Designing a minibinder against a Dabb family protein

A lone glycine sits in a helix of the binding site, leaving a gap among larger side chains. It belongs to our target, a Dabb family protein from Bacillota, whose site also includes prolines, leucines and several polar residues.

The target sequence is: MIVHNLLLKLQDRSSESIENTRKLLLSMGGRIEVIRDLKVFVDIRHAESSYDISLIAKFDSMDDFQTYLPHPVHVEIGNQLKSKLSAAANVCYEE

The starting binder, 84 residues long, is: SNEEEAEKAIKRMKEINAEFRKILEKLKTASEEEKEKLFEEVIKLAKEEHAYGMKHKKNKEVQKLVKEARGLIVEAMDYVFDFL

Computed backbone of the complex, before any changes:
Amino acid sequence: MIVHNLLLKLQDRSSESIENTRKLLLSMGGRIEVIRDLKVFVDIRHAESSYDISLIAKFDSMDDFQTYLPHPVHVEIGNQLKSKLSAAANVCYEE
Amino acid sequence: SNEEEAEKAIKRMKEINAEFRKILEKLKTASEEEKEKLFEEVIKLAKEEHAYGMKHKKNKEVQKLVKEARGLIVEAMDYVFDFL
């Protein structure tokens, strides 16, 4: 099982902006067949070091992850988010 | 026929993949505003190529071109999604 873990910090950190971004990311789940599991959570700590959103996506194989990355739905969502982020971090690992 | 439609798709997909390579060259020296415009073109072409891949799942040449396109699209993403 391949796990992709993404942390996002938004330029607009209002609750409305964060929830809209969460819903946008969740919309991939029914549109990208290779996504085995998709969860998107909102930070509750609000520390200065905190990010705003955590995305966890799971894939059956590295081939499925490599199908996901350039998938038109993923690419379009990434393009919409590019100008709305102040920071992002990611790690991809096997479980 | 399905074979005639697949051959037309293959011809168009080869054109799309050549277009991705031209876009990749332009991205090397593009401003942030130019990258945004070029990447919108990548998205449009990626949608068309994906549709051919879904329609012709059993055609080996179509699937080879889809796999090639995936690599080119990831390369374009690396120019545009320069996350820290």
């Amino acid at each position: 099982m391949i796990v992709h873990n993404l942390l996002l910090k938004l330029q607009d950190r209002s609750s409305e902006s964060i929830e809209n971004t969460r819903k946008l990311l969740l919309s991939m789940g029914g549109r990208i067949e290779v996504i085995r599991d998709l969860k998107v959570f909102v930070d509750i700590r609000h520390a200065e070091s905190s990010y705003d959103i955590s995305l966890i996506a799971k894939f059956d194989s590295m081939d499925d992850f490599q199908t996901y990355l350039p998938h038109p739905v993923h690419v379009e969502i990434g393009n919409q988010l590019k100008s709305k982020l102040s920071a992002a971090a990611n790690v991809c690992y096997e479980e | 026929s399905n074979e005639e439609e697949a051959e037309k798709a293959i011809k168009r997909m080869k054109e799309i993949n050549a277009e991705f390579r031209k876009i990749l060259e332009k991205l090397k020296t593009a401003s942030e505003e130019e990258k945004e415009k070029l990447f919108e073109e990548v998205i449009k072409l990626a949608k068309e190529e994906h549709a051919y891949g879904m329609k012709h799942k059993k055609n080996k040449e179509v699937q080879k071109l889809v796999k090639e396109a995936r690599g080119l699209i990831v390369e374009a993403m690396d120019y545009v999604f320069d996350f820290l």

All structures and all gains or losses in binding described here are computational predictions, unconfirmed by experiment. The binder meets the target with its second and third helices and the loop that ends its chain. Each design makes replacements in the baseline, the best binder so far. Target residues are marked as such, and all others are the binder's.

Met77Gln/Asp82Gly is expected to reduce affinity sharply. Met77, in the third helix, lies against target Leu69 and Val75, whereas glutamine hydrogen-bonds to that leucine's backbone. Loop position 82 has no steady contact either way. Losing nonpolar contact is a plausible cost, though glycine may also loosen the loop.

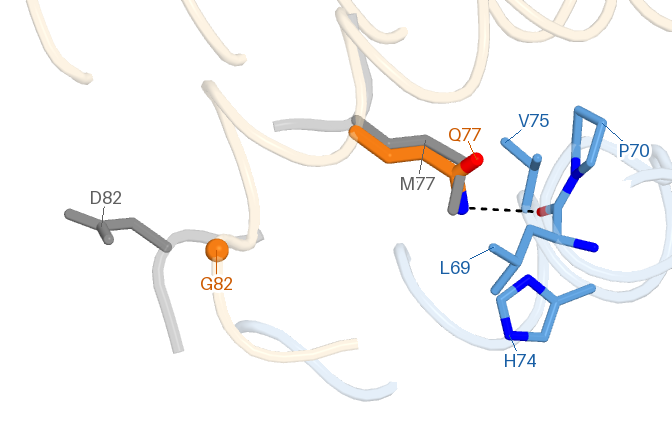
Met77Gln/Asp82Gly, with old side chains in gray, new ones in orange, and target Leu69, Pro70, His74 and Val75 in blue. The close-ups each come from a single predicted structure, whose polar contacts are dashed; the description keeps to bonds found in a majority of the models.

Glu49Arg/Phe81Thr is much less likely to bind, by the model. In the loop, Phe81 covers target Gly78, Asn79 and Lys82, while threonine here only grazes the lysine. Position 49, in the second helix, gains just a faint touch on target Pro70, and Met77 leaves target Leu69. A new salt bridge from Arg70 to target Asp63 apparently cannot compensate.

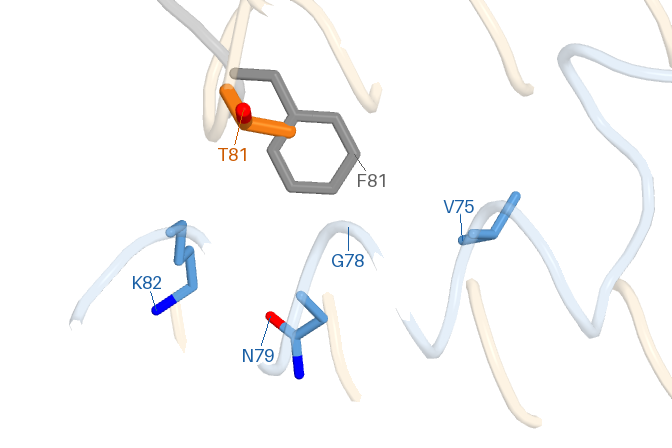
Phe81Thr beside target Val75, Gly78, Asn79 and Lys82.

With Ile43Val/Arg70Tyr, expected affinity falls. Ile43, in the second helix, reaches target Val75, Glu76 and Asn79, but the shorter valine keeps only the last. In the third helix, tyrosine meets target Thr67 and Pro70 as arginine does, without the positive charge. Either loss could matter.

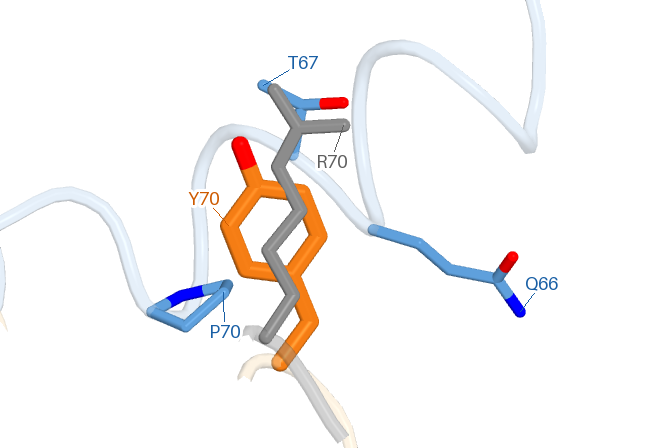
Arg70Tyr with target Gln66, Thr67 and Pro70.

Glu40Arg/Ile73Ala is expected to reduce affinity. Ile73, in the third helix, rests on target Pro70, which alanine scarcely reaches. Position 40, in the second helix, has no steady partner before or after. Leu84 gains a backbone hydrogen bond to target Asn90, but Phe39 loses target Asn79 and Val80 loses target Lys82, suggesting a looser fit.

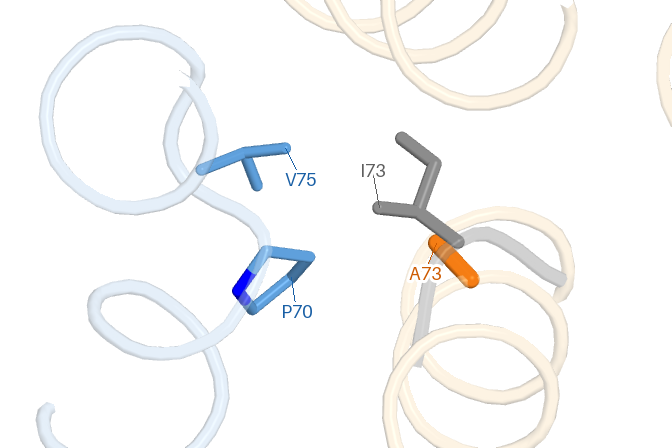
Ile73Ala near target Pro70 and Val75.

By the model, Glu40Tyr/Phe83Asn makes binding less likely. Position 40 again stays out of the interface. In the loop, Phe83 contacts target Leu85 and Ala88, while the small, polar asparagine finds no lasting partner. That lost hydrophobic contact is the likelier cause.

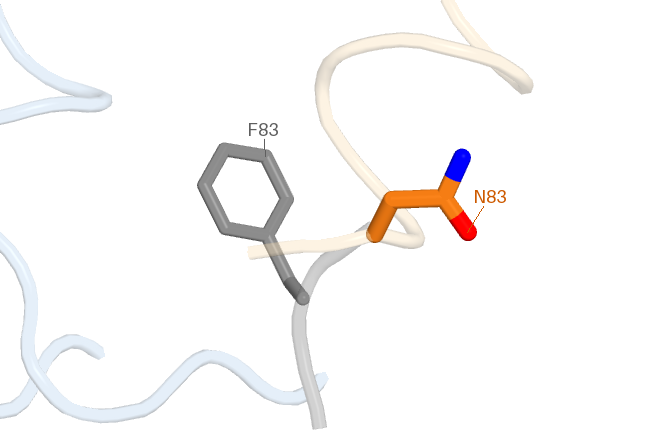
Phe83Asn, with the old binder laid onto the new pose.

Glu36Asp/Ala46Val is expected to enhance affinity. Both positions lie in the second helix. Aspartate forms a salt bridge with target Lys82, where glutamate has no steady contact, and valine settles against target Pro72, which alanine only brushes. Arg70 also pairs with target Asp63, although Ile43 loses target Val75 and Lys47 loses target Pro72. Charge pairing and a fuller nonpolar fit may both help, and both replacements enter the baseline.

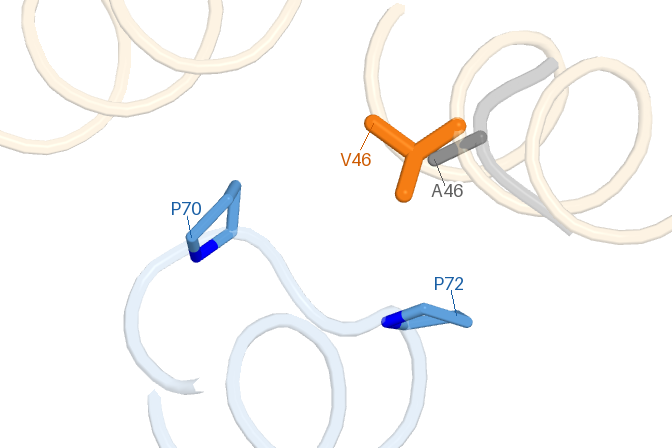
Ala46Val next to target Pro70 and Pro72.

His50Tyr/Phe81Thr is more likely to bind, by the model. In the second helix, tyrosine keeps histidine's contacts with target His71 and Pro72 and adds a hydrogen bond to the former. Threonine gives up target Asn79 but stays against target Gly78 and Lys82, hydrogen-bonding to the glycine's accessible backbone. Met77 gains target His74, and Phe83 now reaches target Leu6 and Leu8 in a hydrophobic pocket.

Both replacements join the baseline. The same threonine lacked this hydrogen bond alongside Glu49Arg, so its value seems to depend on the surrounding design.

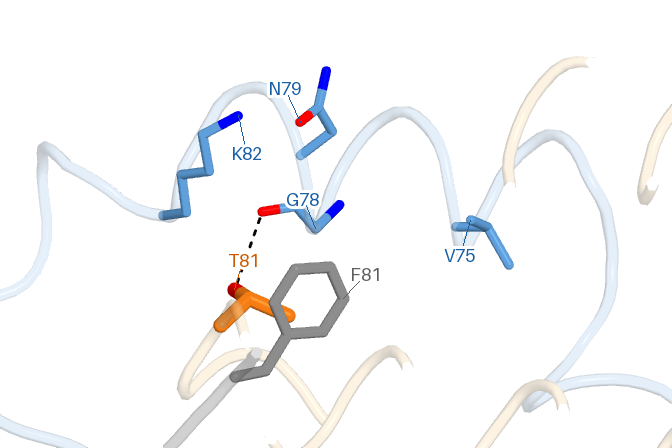
Phe81Thr with target Val75, Gly78, Asn79 and Lys82.

For Arg70Lys/Thr81Ala, a large drop in affinity is expected. Lysine keeps arginine's hydrogen bond to target Thr67 but loses the salt bridge to target Asp63 and the contact with target Gln66, so charge alone appears insufficient. Alanine has no hydroxyl to offer target Gly78 and makes no steady contact. Phe83 also withdraws from target Leu6 and Leu8.

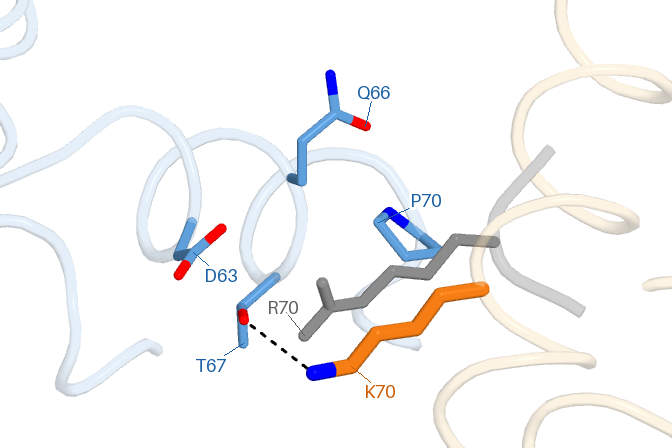
Arg70Lys among target Asp63, Gln66, Thr67 and Pro70.

Ile73Ala/Leu84Thr is expected to reduce affinity greatly. At the chain's end, threonine preserves leucine's backbone hydrogen bond to target His4. Alanine again nearly loses target Pro70, and Arg70 lets go of target Asp63, Gln66 and Thr67. The bulk of Ile73 may help seat this part of the third helix.

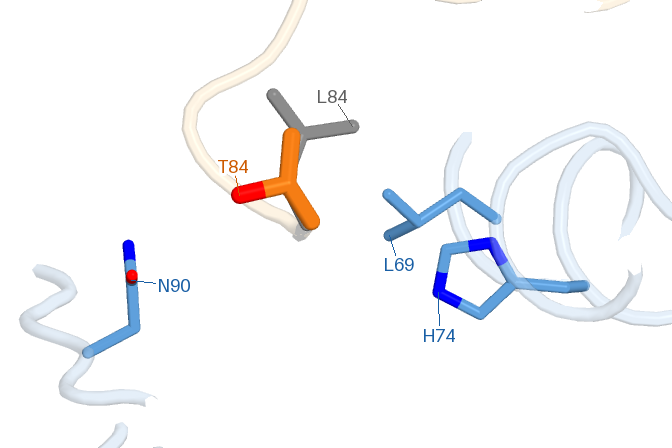
Leu84Thr near target Leu69, His74 and Asn90.

Phe39Glu/Met77Leu makes binding far less likely, by the model. Phe39, in the second helix, lies across target Val75 and Asn79. Glutamate keeps the asparagine and pairs with target Lys82, but abandons the valine. Leucine holds target Val75 without reaching target His74, and Thr81 loses target Gly78. The added salt bridge seems a poor exchange for close packing.

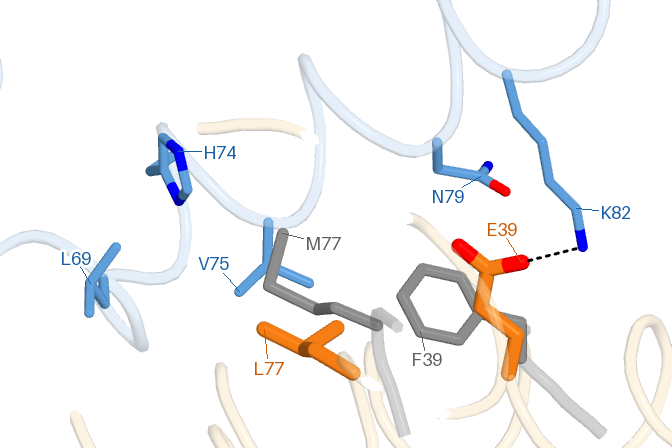
Phe39Glu/Met77Leu with target Leu69, His74, Val75, Asn79 and Lys82.

With Phe39Met/Glu40Leu, expected affinity drops steeply. Methionine only skims target Val75 and Asn79, and leucine brings position 40 into marginal contact with the same asparagine. Met77 loses target His74, and Thr81 loses target Gly78. A flexible hydrophobic chain apparently cannot stand in for the broad ring.

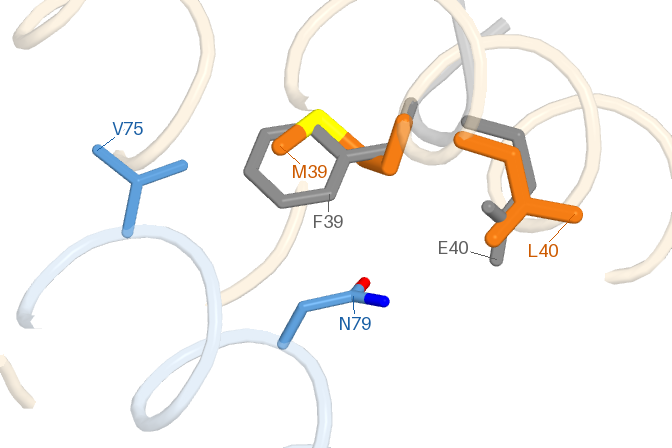
Phe39Met/Glu40Leu facing target Val75 and Asn79.

Phe39Ile/Val80Ala is much less likely to bind, by the model. Isoleucine misses target Val75 and hardly meets target Asn79. In the third helix, alanine retains only a trace of valine's contact with target Lys82. Both side chains shrink, and the links from Met77 to target His74 and from Thr81 to target Gly78 disappear again, suggesting that these neighboring contacts support one another.

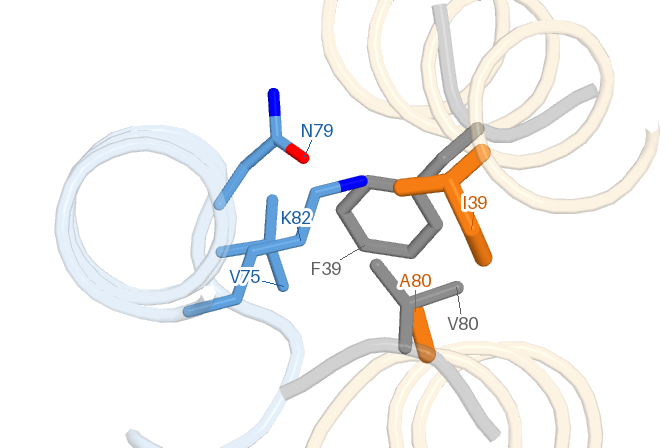
Phe39Ile/Val80Ala beside target Val75, Asn79 and Lys82.

Met54Gln/Thr81Phe is expected to reduce affinity. Position 54, in the second helix, loses only a glancing contact with target Glu33. The restored phenylalanine covers target Gly78, Asn79 and Lys82 but cannot make threonine's hydrogen bond. Met77 loses target His74 and Phe83 loses target Leu6, consistent with threonine seating the loop better in this baseline.

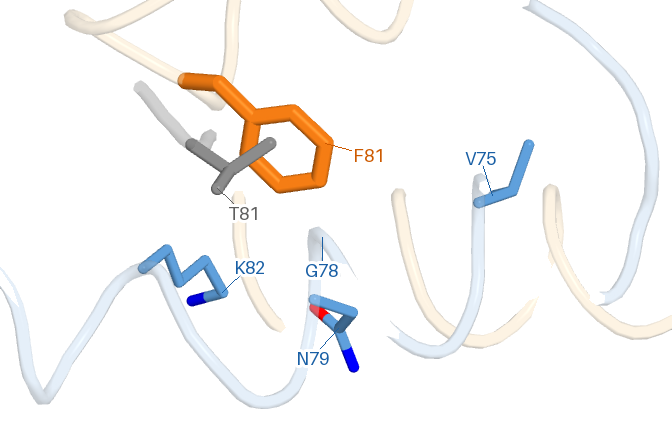
Thr81Phe against target Val75, Gly78, Asn79 and Lys82.

By the model, Phe39Tyr/Lys55Gln is less likely to bind. Tyrosine preserves the ring's contacts with target Val75 and Asn79 and adds a hydrogen bond to the valine's backbone. Position 55, in the second helix, has no steady partner in either form. The contacts do not explain this result.

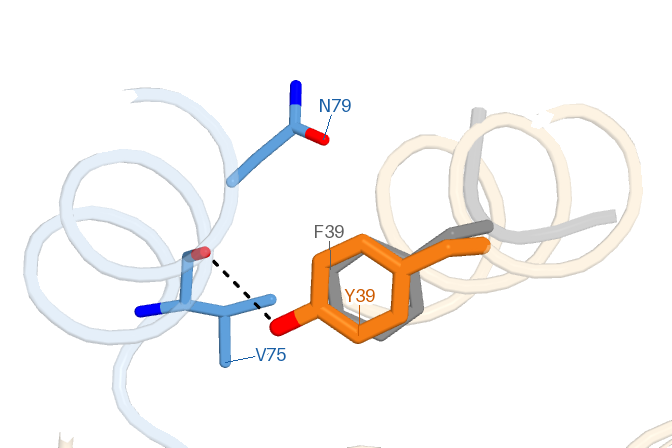
Phe39Tyr with target Val75 and Asn79.

Asp36Glu/Phe83Ile is expected to reduce affinity sharply. Glutamate has aspartate's charge but loses its salt bridge to target Lys82. Phe83 occupies a pocket formed by target Leu6, Leu8, Leu25, Met28, His74, Ile77, Gly78 and Leu81, whereas isoleucine meets only target Leu81 and Leu85. Its shorter, branched shape may prevent deep entry. Thr81 also detaches from target Gly78.

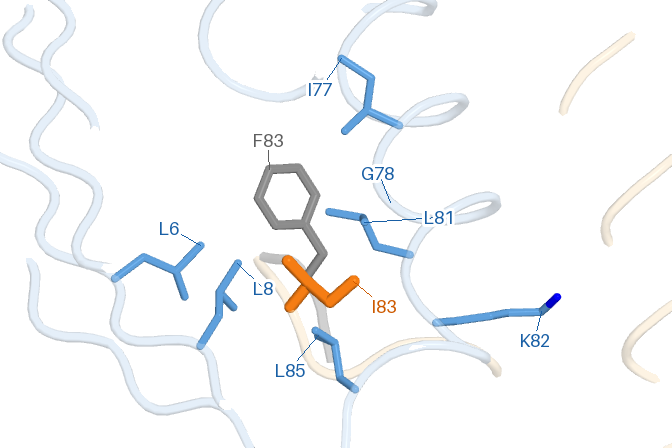
Phe83Ile among target Leu6, Leu8, Ile77, Gly78, Leu81, Lys82 and Leu85.

For Ile43Val/Phe83Leu, lower affinity is expected. Valine maintains the contact with target Asn79. Leucine keeps much of the pocket and makes a backbone hydrogen bond to target His74, but no longer nestles against that histidine or target Met28. It probably fills the space less completely than phenylalanine, although the smaller residue at 43 may contribute.

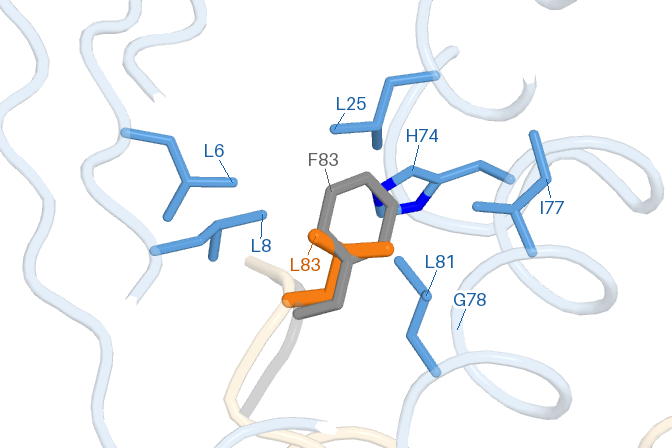
Phe83Leu with target Leu6, Leu8, Leu25, His74, Ile77, Gly78 and Leu81.

Asp36Gln/Arg70Met is far less likely to bind, by the model. Glutamine trades the salt bridge to target Lys82 for a hydrogen bond to target Asn79. Methionine lies against target Thr67 and Pro70 but loses arginine's polar bonds to target Asp63 and Thr67. Removing both charge pairs plausibly loosens the interface, and Thr81 again loses target Gly78.

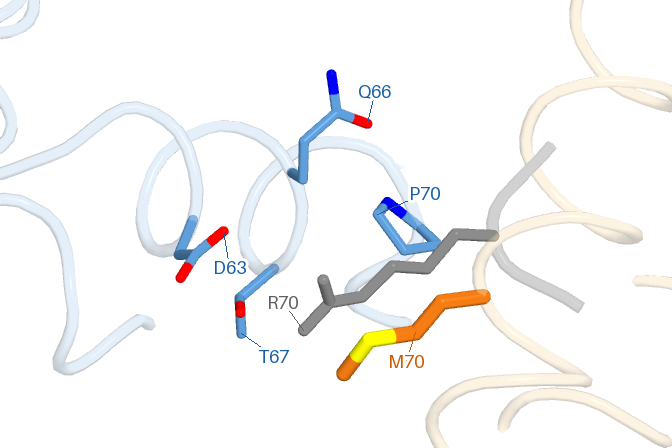
Arg70Met near target Asp63, Gln66, Thr67 and Pro70.

Met77Ser/Leu84Arg is expected to reduce affinity. Methionine spans target His74 and Val75, while serine just brushes the valine. Position 84 keeps its backbone hydrogen bond to target His4 and adds others to target Tyr68 and His74. These seem not to repay the lost packing, especially as Phe83 leaves target Leu8 and Arg70 loses its hydrogen bond to target Thr67.

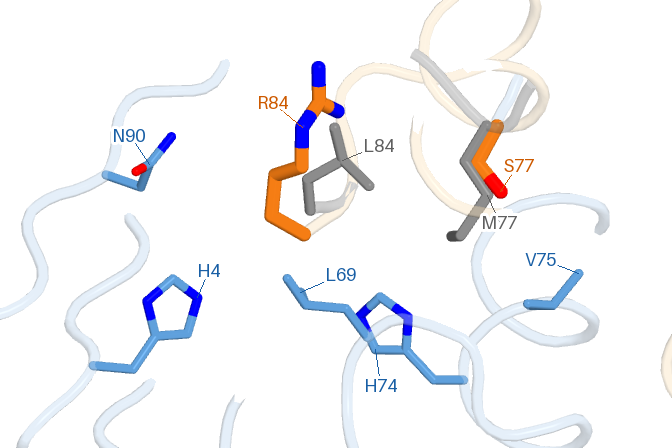
Met77Ser/Leu84Arg with target His4, Leu69, His74, Val75 and Asn90.

With Tyr50Leu/Phe83Leu, binding is much less likely, by the model. The replacements remove the ring and hydroxyl that engage target His71 and Pro72, along with the ring in the hydrophobic pocket. The binder cannot be placed reliably on the target, so its new contacts are unknown. Leucine at 83 still entered the pocket alongside Ile43Val, which tentatively points to Tyr50 or to the combined loss.

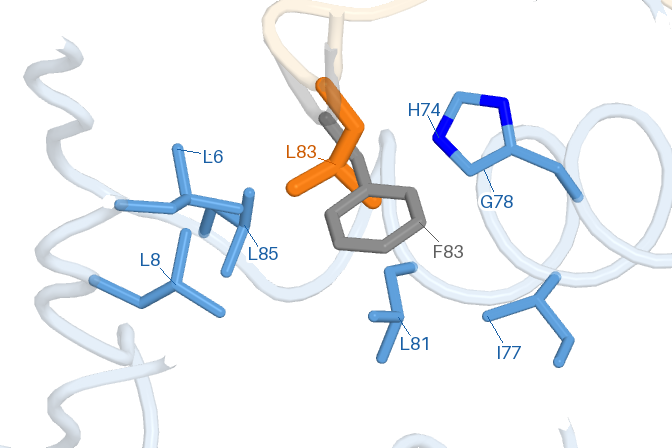
Phe83Leu beside target Leu6, Leu8, His74, Ile77, Gly78, Leu81 and Leu85.

The best design overall carries Glu36Asp/Ala46Val/His50Tyr/Phe81Thr. It is predicted to be far more likely to bind than the starting design, and its interface is modelled with confidence.

Its sequence is: SNEEEAEKAIKRMKEINAEFRKILEKLKTASEEEKDKLFEEVIKLVKEEYAYGMKHKKNKEVQKLVKEARGLIVEAMDYVTDFL

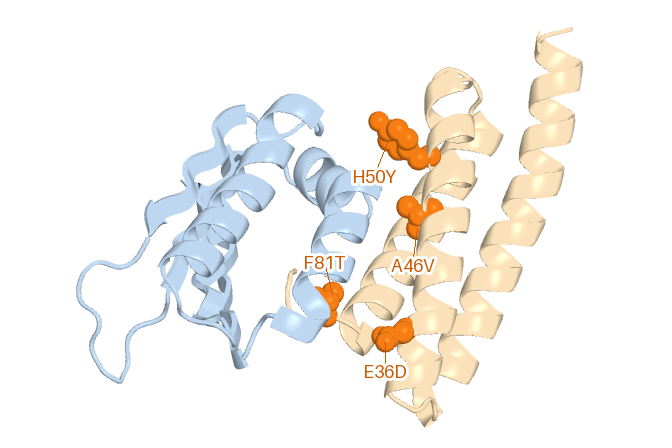
The whole final complex, with the target in pale blue, the binder in pale orange, and side chains that differ from the start as orange spheres.

The predictions favor a hydrophobic interface flanked by salt bridges. Phe83 fills the pocket lined by target Leu6, Leu8 and their neighbors, while Phe39 and Met77 cover target Val75. Branched nonpolar side chains complete the fit: Ile43 on target Asn79, Val46 on target Pro72, Ile73 on target Pro70 and Val80 on target Lys82. The favored polar partners are Asp36 for target Lys82, Arg70 for target Asp63 and Thr67, Tyr50 for target His71 and, in this setting, Thr81 for the backbone of target Gly78.

Because the replacements come in pairs, each individual preference is an inference. Taken together, the predictions argue against giving up the rings at 39, 50 and 83, shortening the side chains at 43, 73, 77 and 80, or exchanging the charged residues at 36 and 70, even for others of like charge. They favor added hydrogen bonds only where the nonpolar fit is preserved, and not always then.